A tyrosine on a helix of the target lay in the middle of this site, flanked by a loop histidine and a small hydrophobic patch. The target was a PadR N-terminal domain-containing transcription regulator from Bacillales, and the binder was an 87-residue helical minibinder. All structures and binding outcomes described here were computed, and none was measured.

Target sequence: MPRNDTIELGELTDSMLYILLALTEARHGYLIMQFVEELTNGRIKIGPASMYTIIKKLVNAQLIDPIDGDGKQKRYVITGQGRALVAEDLKRRQAIVDDARFILDGEGHR

Starting binder: SREEIFERLKDKFLSLLEEKFEEALASPDLEELFEKLEEELQEEGEKFLEENGLEIDEEVEAKATEIMFSVMKGFWDRVKAEKAANQ

Predicted starting complex, target first:
């Protein structure tokens, strides 16, 4: 059965990307939601059920670590693998922007 | 039933948060307070679920966490609105 998780394909959804960005500093789960909403001025709102599911996926993929250490996982932080995947995803998104600019601005405009 | 237990859990969270409303209005650092509230709600939620006979597997944990984040979001919005109205 094929997996339908975009992380295994090397791609991040917008919600996964913003959660990883929020976790460049250690944060509690609820405050990740608030950080993303405030950062994006409400453009991205991650719901409570989605938040839990995404956190579990990112931990399982080793893109974030729980850090409070006593079995009561209260905060999370991005890993080196997580940072590398964000960097690759940003390159992919920038290439899309560049392609769109080339087409929409005409051939070879700068 | 399981659904009744989760509804009572939600009511428990709302009651706990209501006890914190005046403290939240007075708090200069709402994020720091919400870190402590999340920890308290997690502990009280686990205790409540165990006292009501639910073993905390992944499905129960997911639903309890969803309820917790949902009531915390409503409380945050309410506190922010009240702070703005008092300015």

The binder met the target with its second and third helices, placing F34, F69, M72, K73 and W76 around that tyrosine, Y30. Each variant was made from the best design so far, the template, and compared with it.

## E66D

Binder E66, on helix 3, lay against target P48 and A49. For the E66D variant, predicted binding deteriorated, and the template was kept. The aspartate still touched A49 and made a hydrogen bond to its backbone, but it no longer reached P48. The glutamate's extra methylene against the proline ring was probably worth more than the new bond.

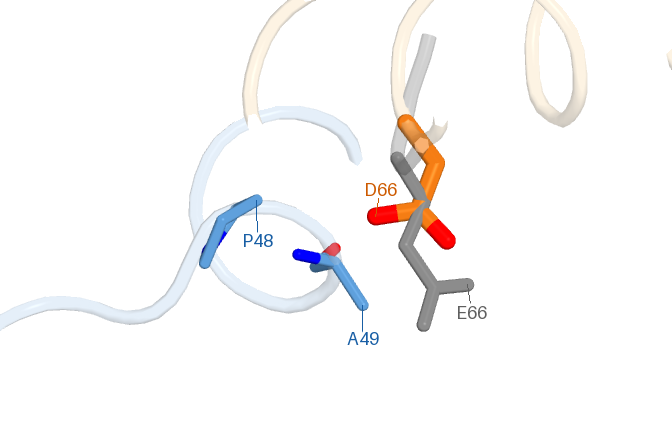
E66D beside target P48 and A49, with the old side chain in gray, the new one in orange and target residues in blue. Only one of the repeated predictions is pictured each time, with dashes for its possible hydrogen bonds; only those that persist from model to model count as bonds in the text.

## W76I

Farther along helix 3, binder W76 rested on target Y30 and Q34. With W76I, the prediction moved steeply downward, and the swap was dropped. The binder could not be placed reliably on the target, so there were no new contacts to read. A short, branched isoleucine presumably could not replace the broad face of the indole.

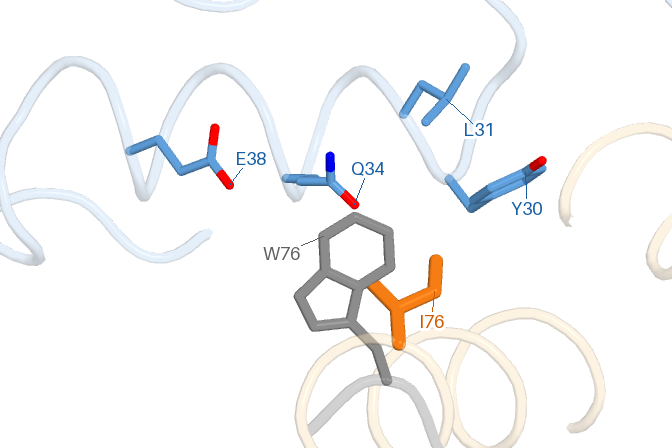
W76I with target Y30, L31, Q34 and E38.

## E38I

Binder E38, on helix 2, leaned on target H28 and hydrogen-bonded to the backbone of Y30. The E38I variant was predicted to bind far more loosely than the template and was set aside. No dependable model of the complex emerged. An isoleucine side chain cannot accept a hydrogen bond, so the swap probably left the target backbone without its partner.

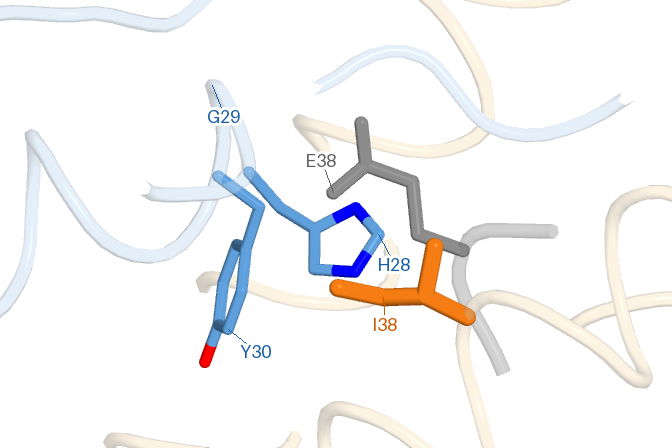
E38I with target H28, G29 and Y30.

## E61K

Binder E61, early in helix 3, only grazed target Y52. With the charge reversed by E61K, the modelled binder appeared to hold the target less tightly, so the glutamate stayed. The lysine also just brushed Y52, while binder E58 gained a hydrogen bond to that tyrosine. These contacts did not explain the loss.

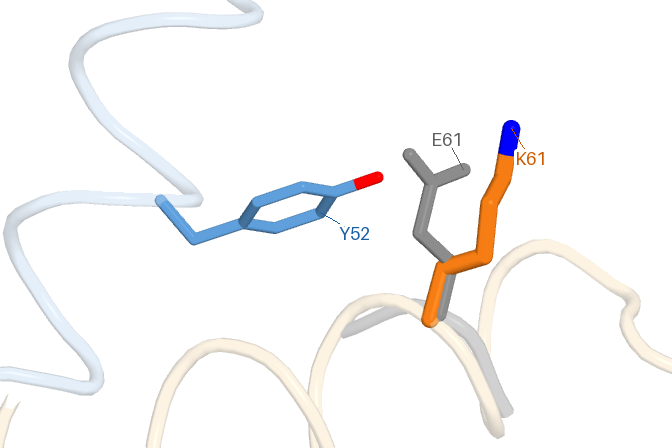
E61K near target Y52.

## F69L

From the middle of helix 3, binder F69 reached in among target G29, Y30, M33, P48 and M51. Computed binding by the F69L variant trailed far behind that of the template, which was retained. Leucine kept Y30, M33 and P48 but lost G29 and M51, and a new hydrogen bond from binder W76 to target Q34 did not compensate. The smaller side chain most likely underfilled this hydrophobic pocket.

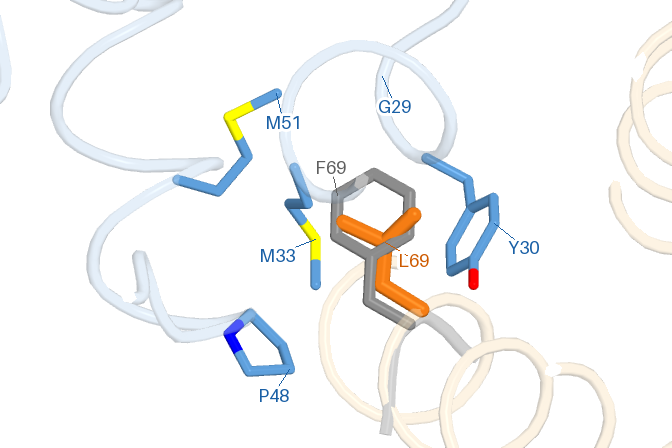
F69L among target G29, Y30, M33, P48 and M51.

## W76Y

W76Y exchanged the binder's indole on target Y30 and Q34 for a phenol. When it was applied, expected binding went down sharply, and tryptophan was kept. The tyrosine touched the same target residues, but on helix 2, binder E35 lost its contact with target L31, and binder E31 was no longer near the like charge of target E38. The binder may have shifted a little. Together with W76I, this suggested that the position needed the size and shape of the full indole.

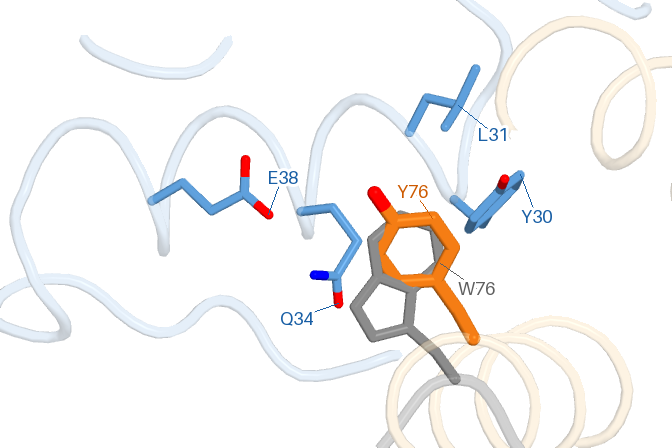
W76Y with target Y30, L31, Q34 and E38.

## M72Q

Binder M72, on helix 3, lay against target Y30. For the M72Q variant, binding was predicted to weaken greatly, and the template stood. The model gave no trustworthy arrangement of the two chains. Glutamine is about as long as methionine, so the likely trouble was a polar amide where the tyrosine had had a hydrophobic neighbor.

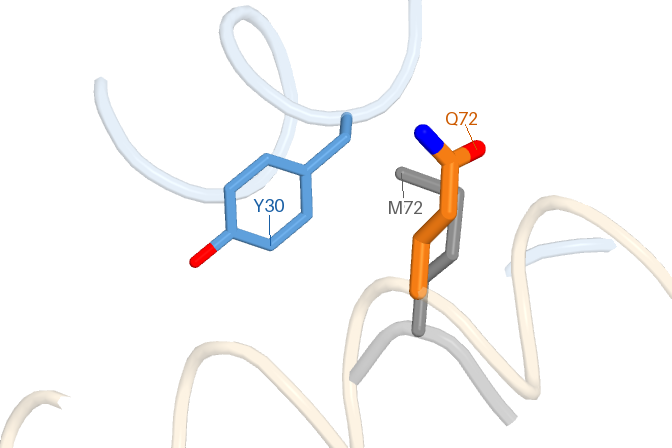
M72Q beside target Y30.

## T65I

Binder T65, also on helix 3, sat against target Y52. For T65I, the direction of predicted binding was downward, and threonine remained. Isoleucine touched the same tyrosine, so the contacts offered no clear reason. Extra hydrophobic bulk beside this ring apparently did not help.

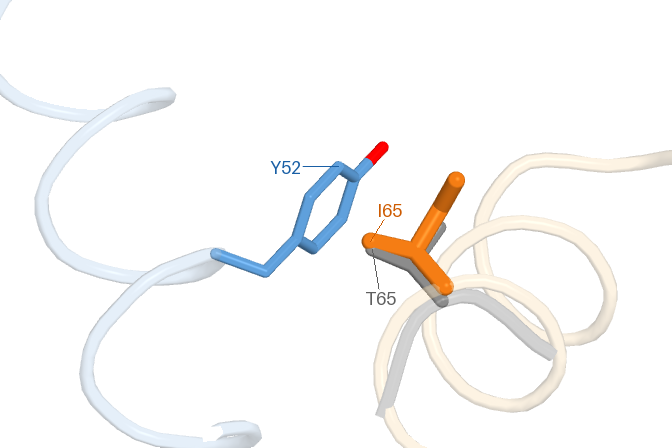
T65I beside target Y52.

## E35G

On helix 2, binder E35 lay across target H28 and L31, and E35G removed that side chain. This variant was predicted to bind more tightly and became the template. The backbone of G35 now hydrogen-bonded to H28. Binder E38 added a hydrogen bond to the backbone of target G29, and binder E39 settled against H28. Glycine usually costs a helix some stability, but here it probably let the helix draw closer to the target loop.

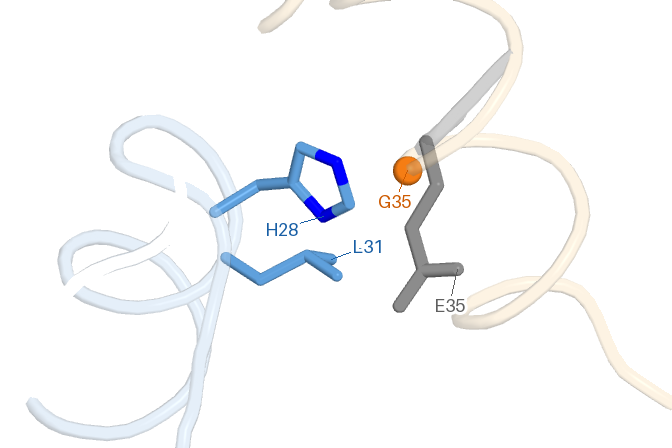
E35G with target H28 and L31.

## E39D

In the new template, binder E39 hydrogen-bonded to target H28 and rested against both H28 and Q73. With E39D, the binder appeared in the prediction to hold about as tightly, and the swap was not adopted. Aspartate gave up the packing but kept the hydrogen bond, suggesting that the bond was the more important part.

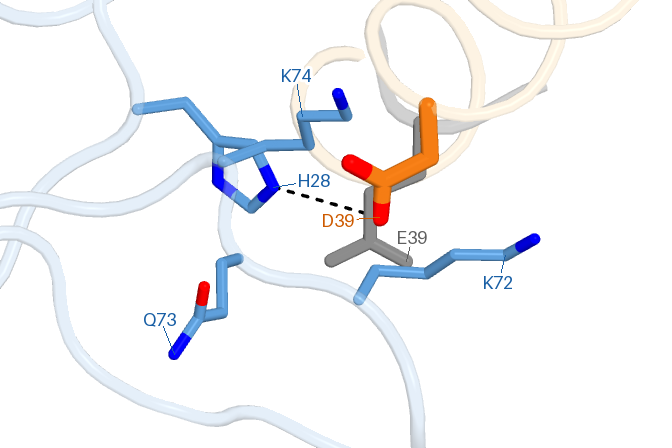
E39D with target H28, K72, Q73 and K74.

## E46D

Binder E46, later in helix 2, had no lasting contact with the target. Predicted binding by the E46D variant resembled that of the template, which stayed in place. The aspartate found no stable partner either, as one might expect from shortening an acid outside the interface.

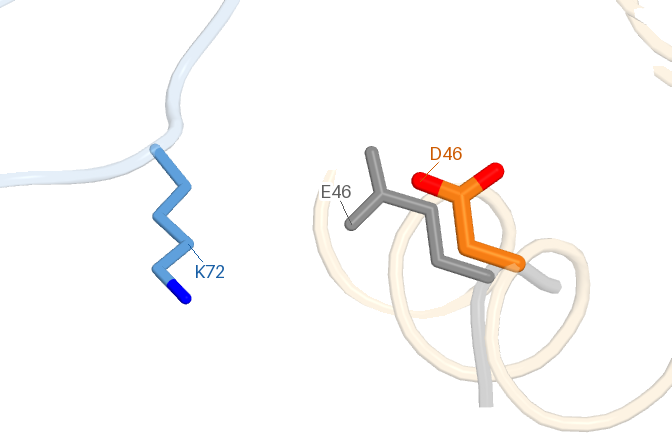
E46D with target K72.

## E39S

E39S put a small, neutral side chain where the binder's glutamate had bonded to target H28 and touched Q73. Once it was applied, computed binding fell a long way, and E39 was retained. Serine only skimmed those residues, and the hydrogen bond from the binder's G35 backbone to H28 vanished too. Since aspartate had been tolerated, a carboxylate able to reach the histidine probably steadied this whole corner.

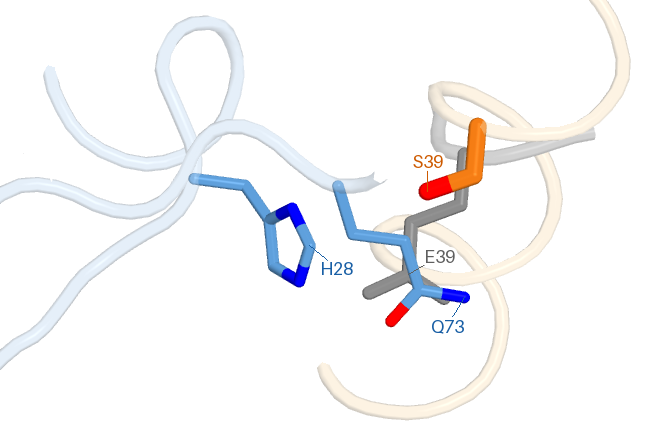
E39S with target H28 and Q73.

## L17A

Binder L17 lay on helix 1, away from the target. For the L17A variant, modelled binding persisted essentially unchanged, and the leucine stayed. Alanine did not engage the target either, which probably accounted for the result, though it said little about the stability of the binder's own fold.

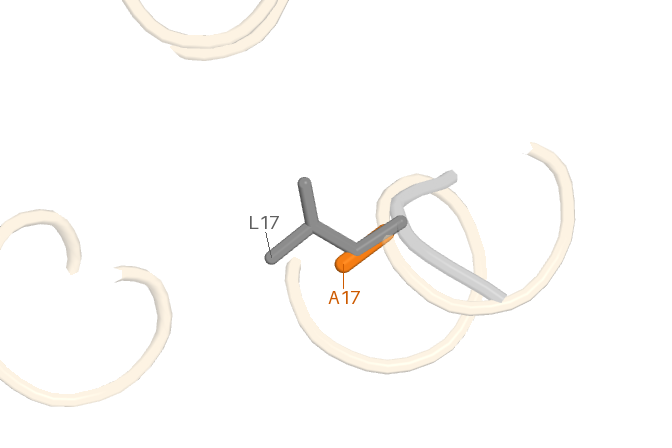
L17A, with no target residue close enough to be drawn.

## F69W

F69W enlarged the binder ring that sat among target G29, Y30, M33, P48 and M51. Predicted binding moved upward, and the swap joined E35G in the template. Tryptophan kept all of those neighbors and also reached target Y52, although binder E61 lost its contact with that residue. The order of leucine, phenylalanine and tryptophan suggested a pocket that rewarded fuller occupation by a large, flat ring.

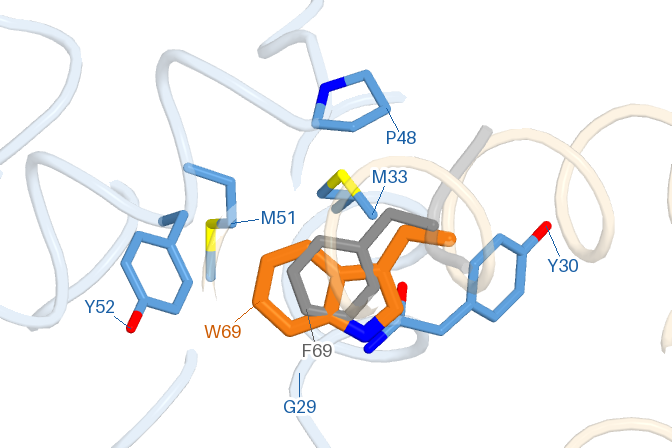
F69W among target G29, Y30, M33, P48, M51 and Y52.

## E39D alongside W69

Binder E39 still bonded to target H28 and lay against H28 and Q73 when E39D was tried on the updated template. The variant was predicted to bind much like the template, so glutamate remained. This time aspartate preserved the packing as well as the hydrogen bond, again implying that either acid could serve.

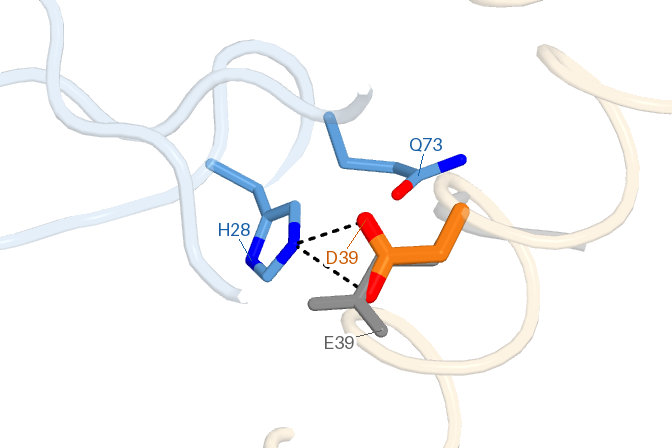
E39D with target H28 and Q73.

## M72W

Binder M72 continued to rest on target Y30. With M72W, the computed binder appeared to hold far less tightly, and the swap was discarded. Its position on the target was too uncertain to interpret. A rigid indole was probably too bulky between binder W69 and W76. Taken with M72Q, this pointed to a need for a hydrophobic side chain of moderate size.

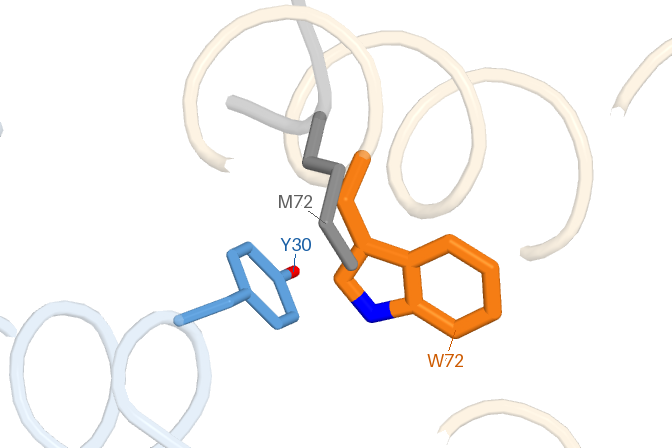
M72W beside target Y30.

## Q42L

Binder Q42, on helix 2, made only glancing contact with K72 and K74 in a target loop. Expected binding by the Q42L variant was close to that of the template, and glutamine was kept. Leucine did settle against K74, but a contact with a flexible lysine at the rim probably added little.

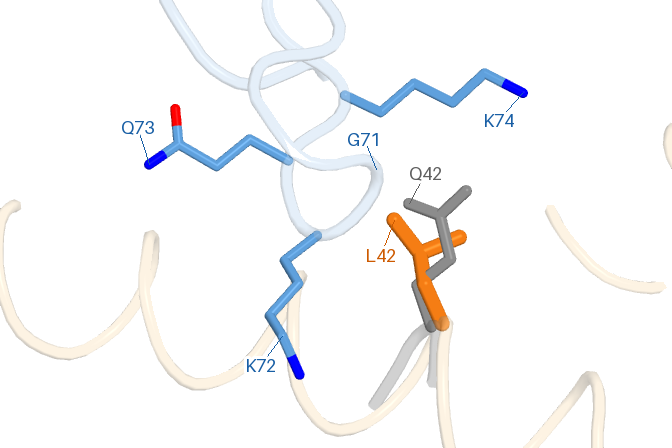
Q42L with target G71, K72, Q73 and K74.

## A26D

Binder A26, on helix 1, had no consistent partner on the target. When A26D was applied, predicted binding stayed flat, and the template was unchanged. The aspartate likewise made no regular contact, and its charge was presumably too distant to matter.

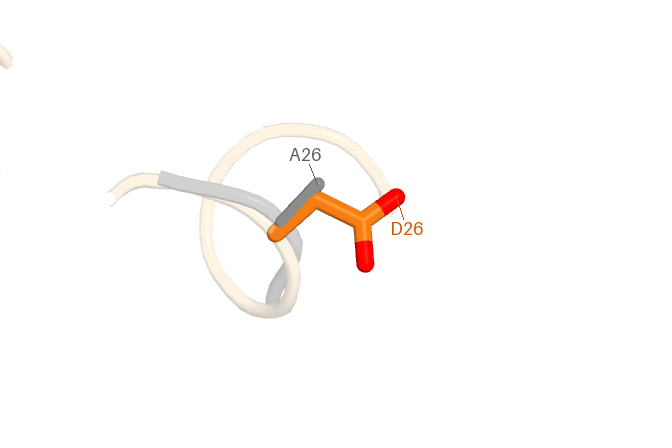
A26D, with no target residue near enough to be shown.

## The best design and what the target favored

The best design was E35G+F69W. It was predicted to bind far better than the starting binder, and its interface was modelled with confidence.

Final binder: SREEIFERLKDKFLSLLEEKFEEALASPDLEELFGKLEEELQEEGEKFLEENGLEIDEEVEAKATEIMWSVMKGFWDRVKAEKAANQ

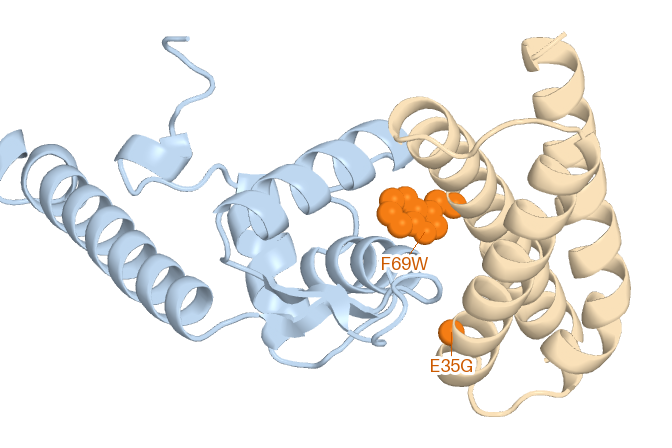
The whole final complex, with the target in pale blue, the binder in pale orange and the side chains that differ from the start as orange spheres.

The predictions favored a hydrophobic ridge on binder helix 3, fitted closely around target Y30. Tryptophan did best at position 69, in the pocket lined by target M33, P48 and M51, and at position 76, over Y30 and Q34. Methionine did best between them at position 72. Binder T65 on target Y52 and binder E66 on target P48 and A49 each outdid the one alternative tried. Binder F34 and K73 also touched Y30, with K73 forming a salt bridge to target E37, but neither was varied.

On helix 2, the predictions favored a close polar fit to target H28 and the backbone just after it. That meant glycine at binder position 35, glutamate at 38 to bond with the backbone of target G29 and Y30, and either acid at 39 to hold the histidine. Swaps at binder positions 17, 26, 42 and 46 made little difference. The changes to avoid, by these predictions, were smaller side chains at 69 or 76, a polar or bulky one at 72, and loss of the carboxylate at 38 or 39, with lesser penalties for E61K, T65I and E66D.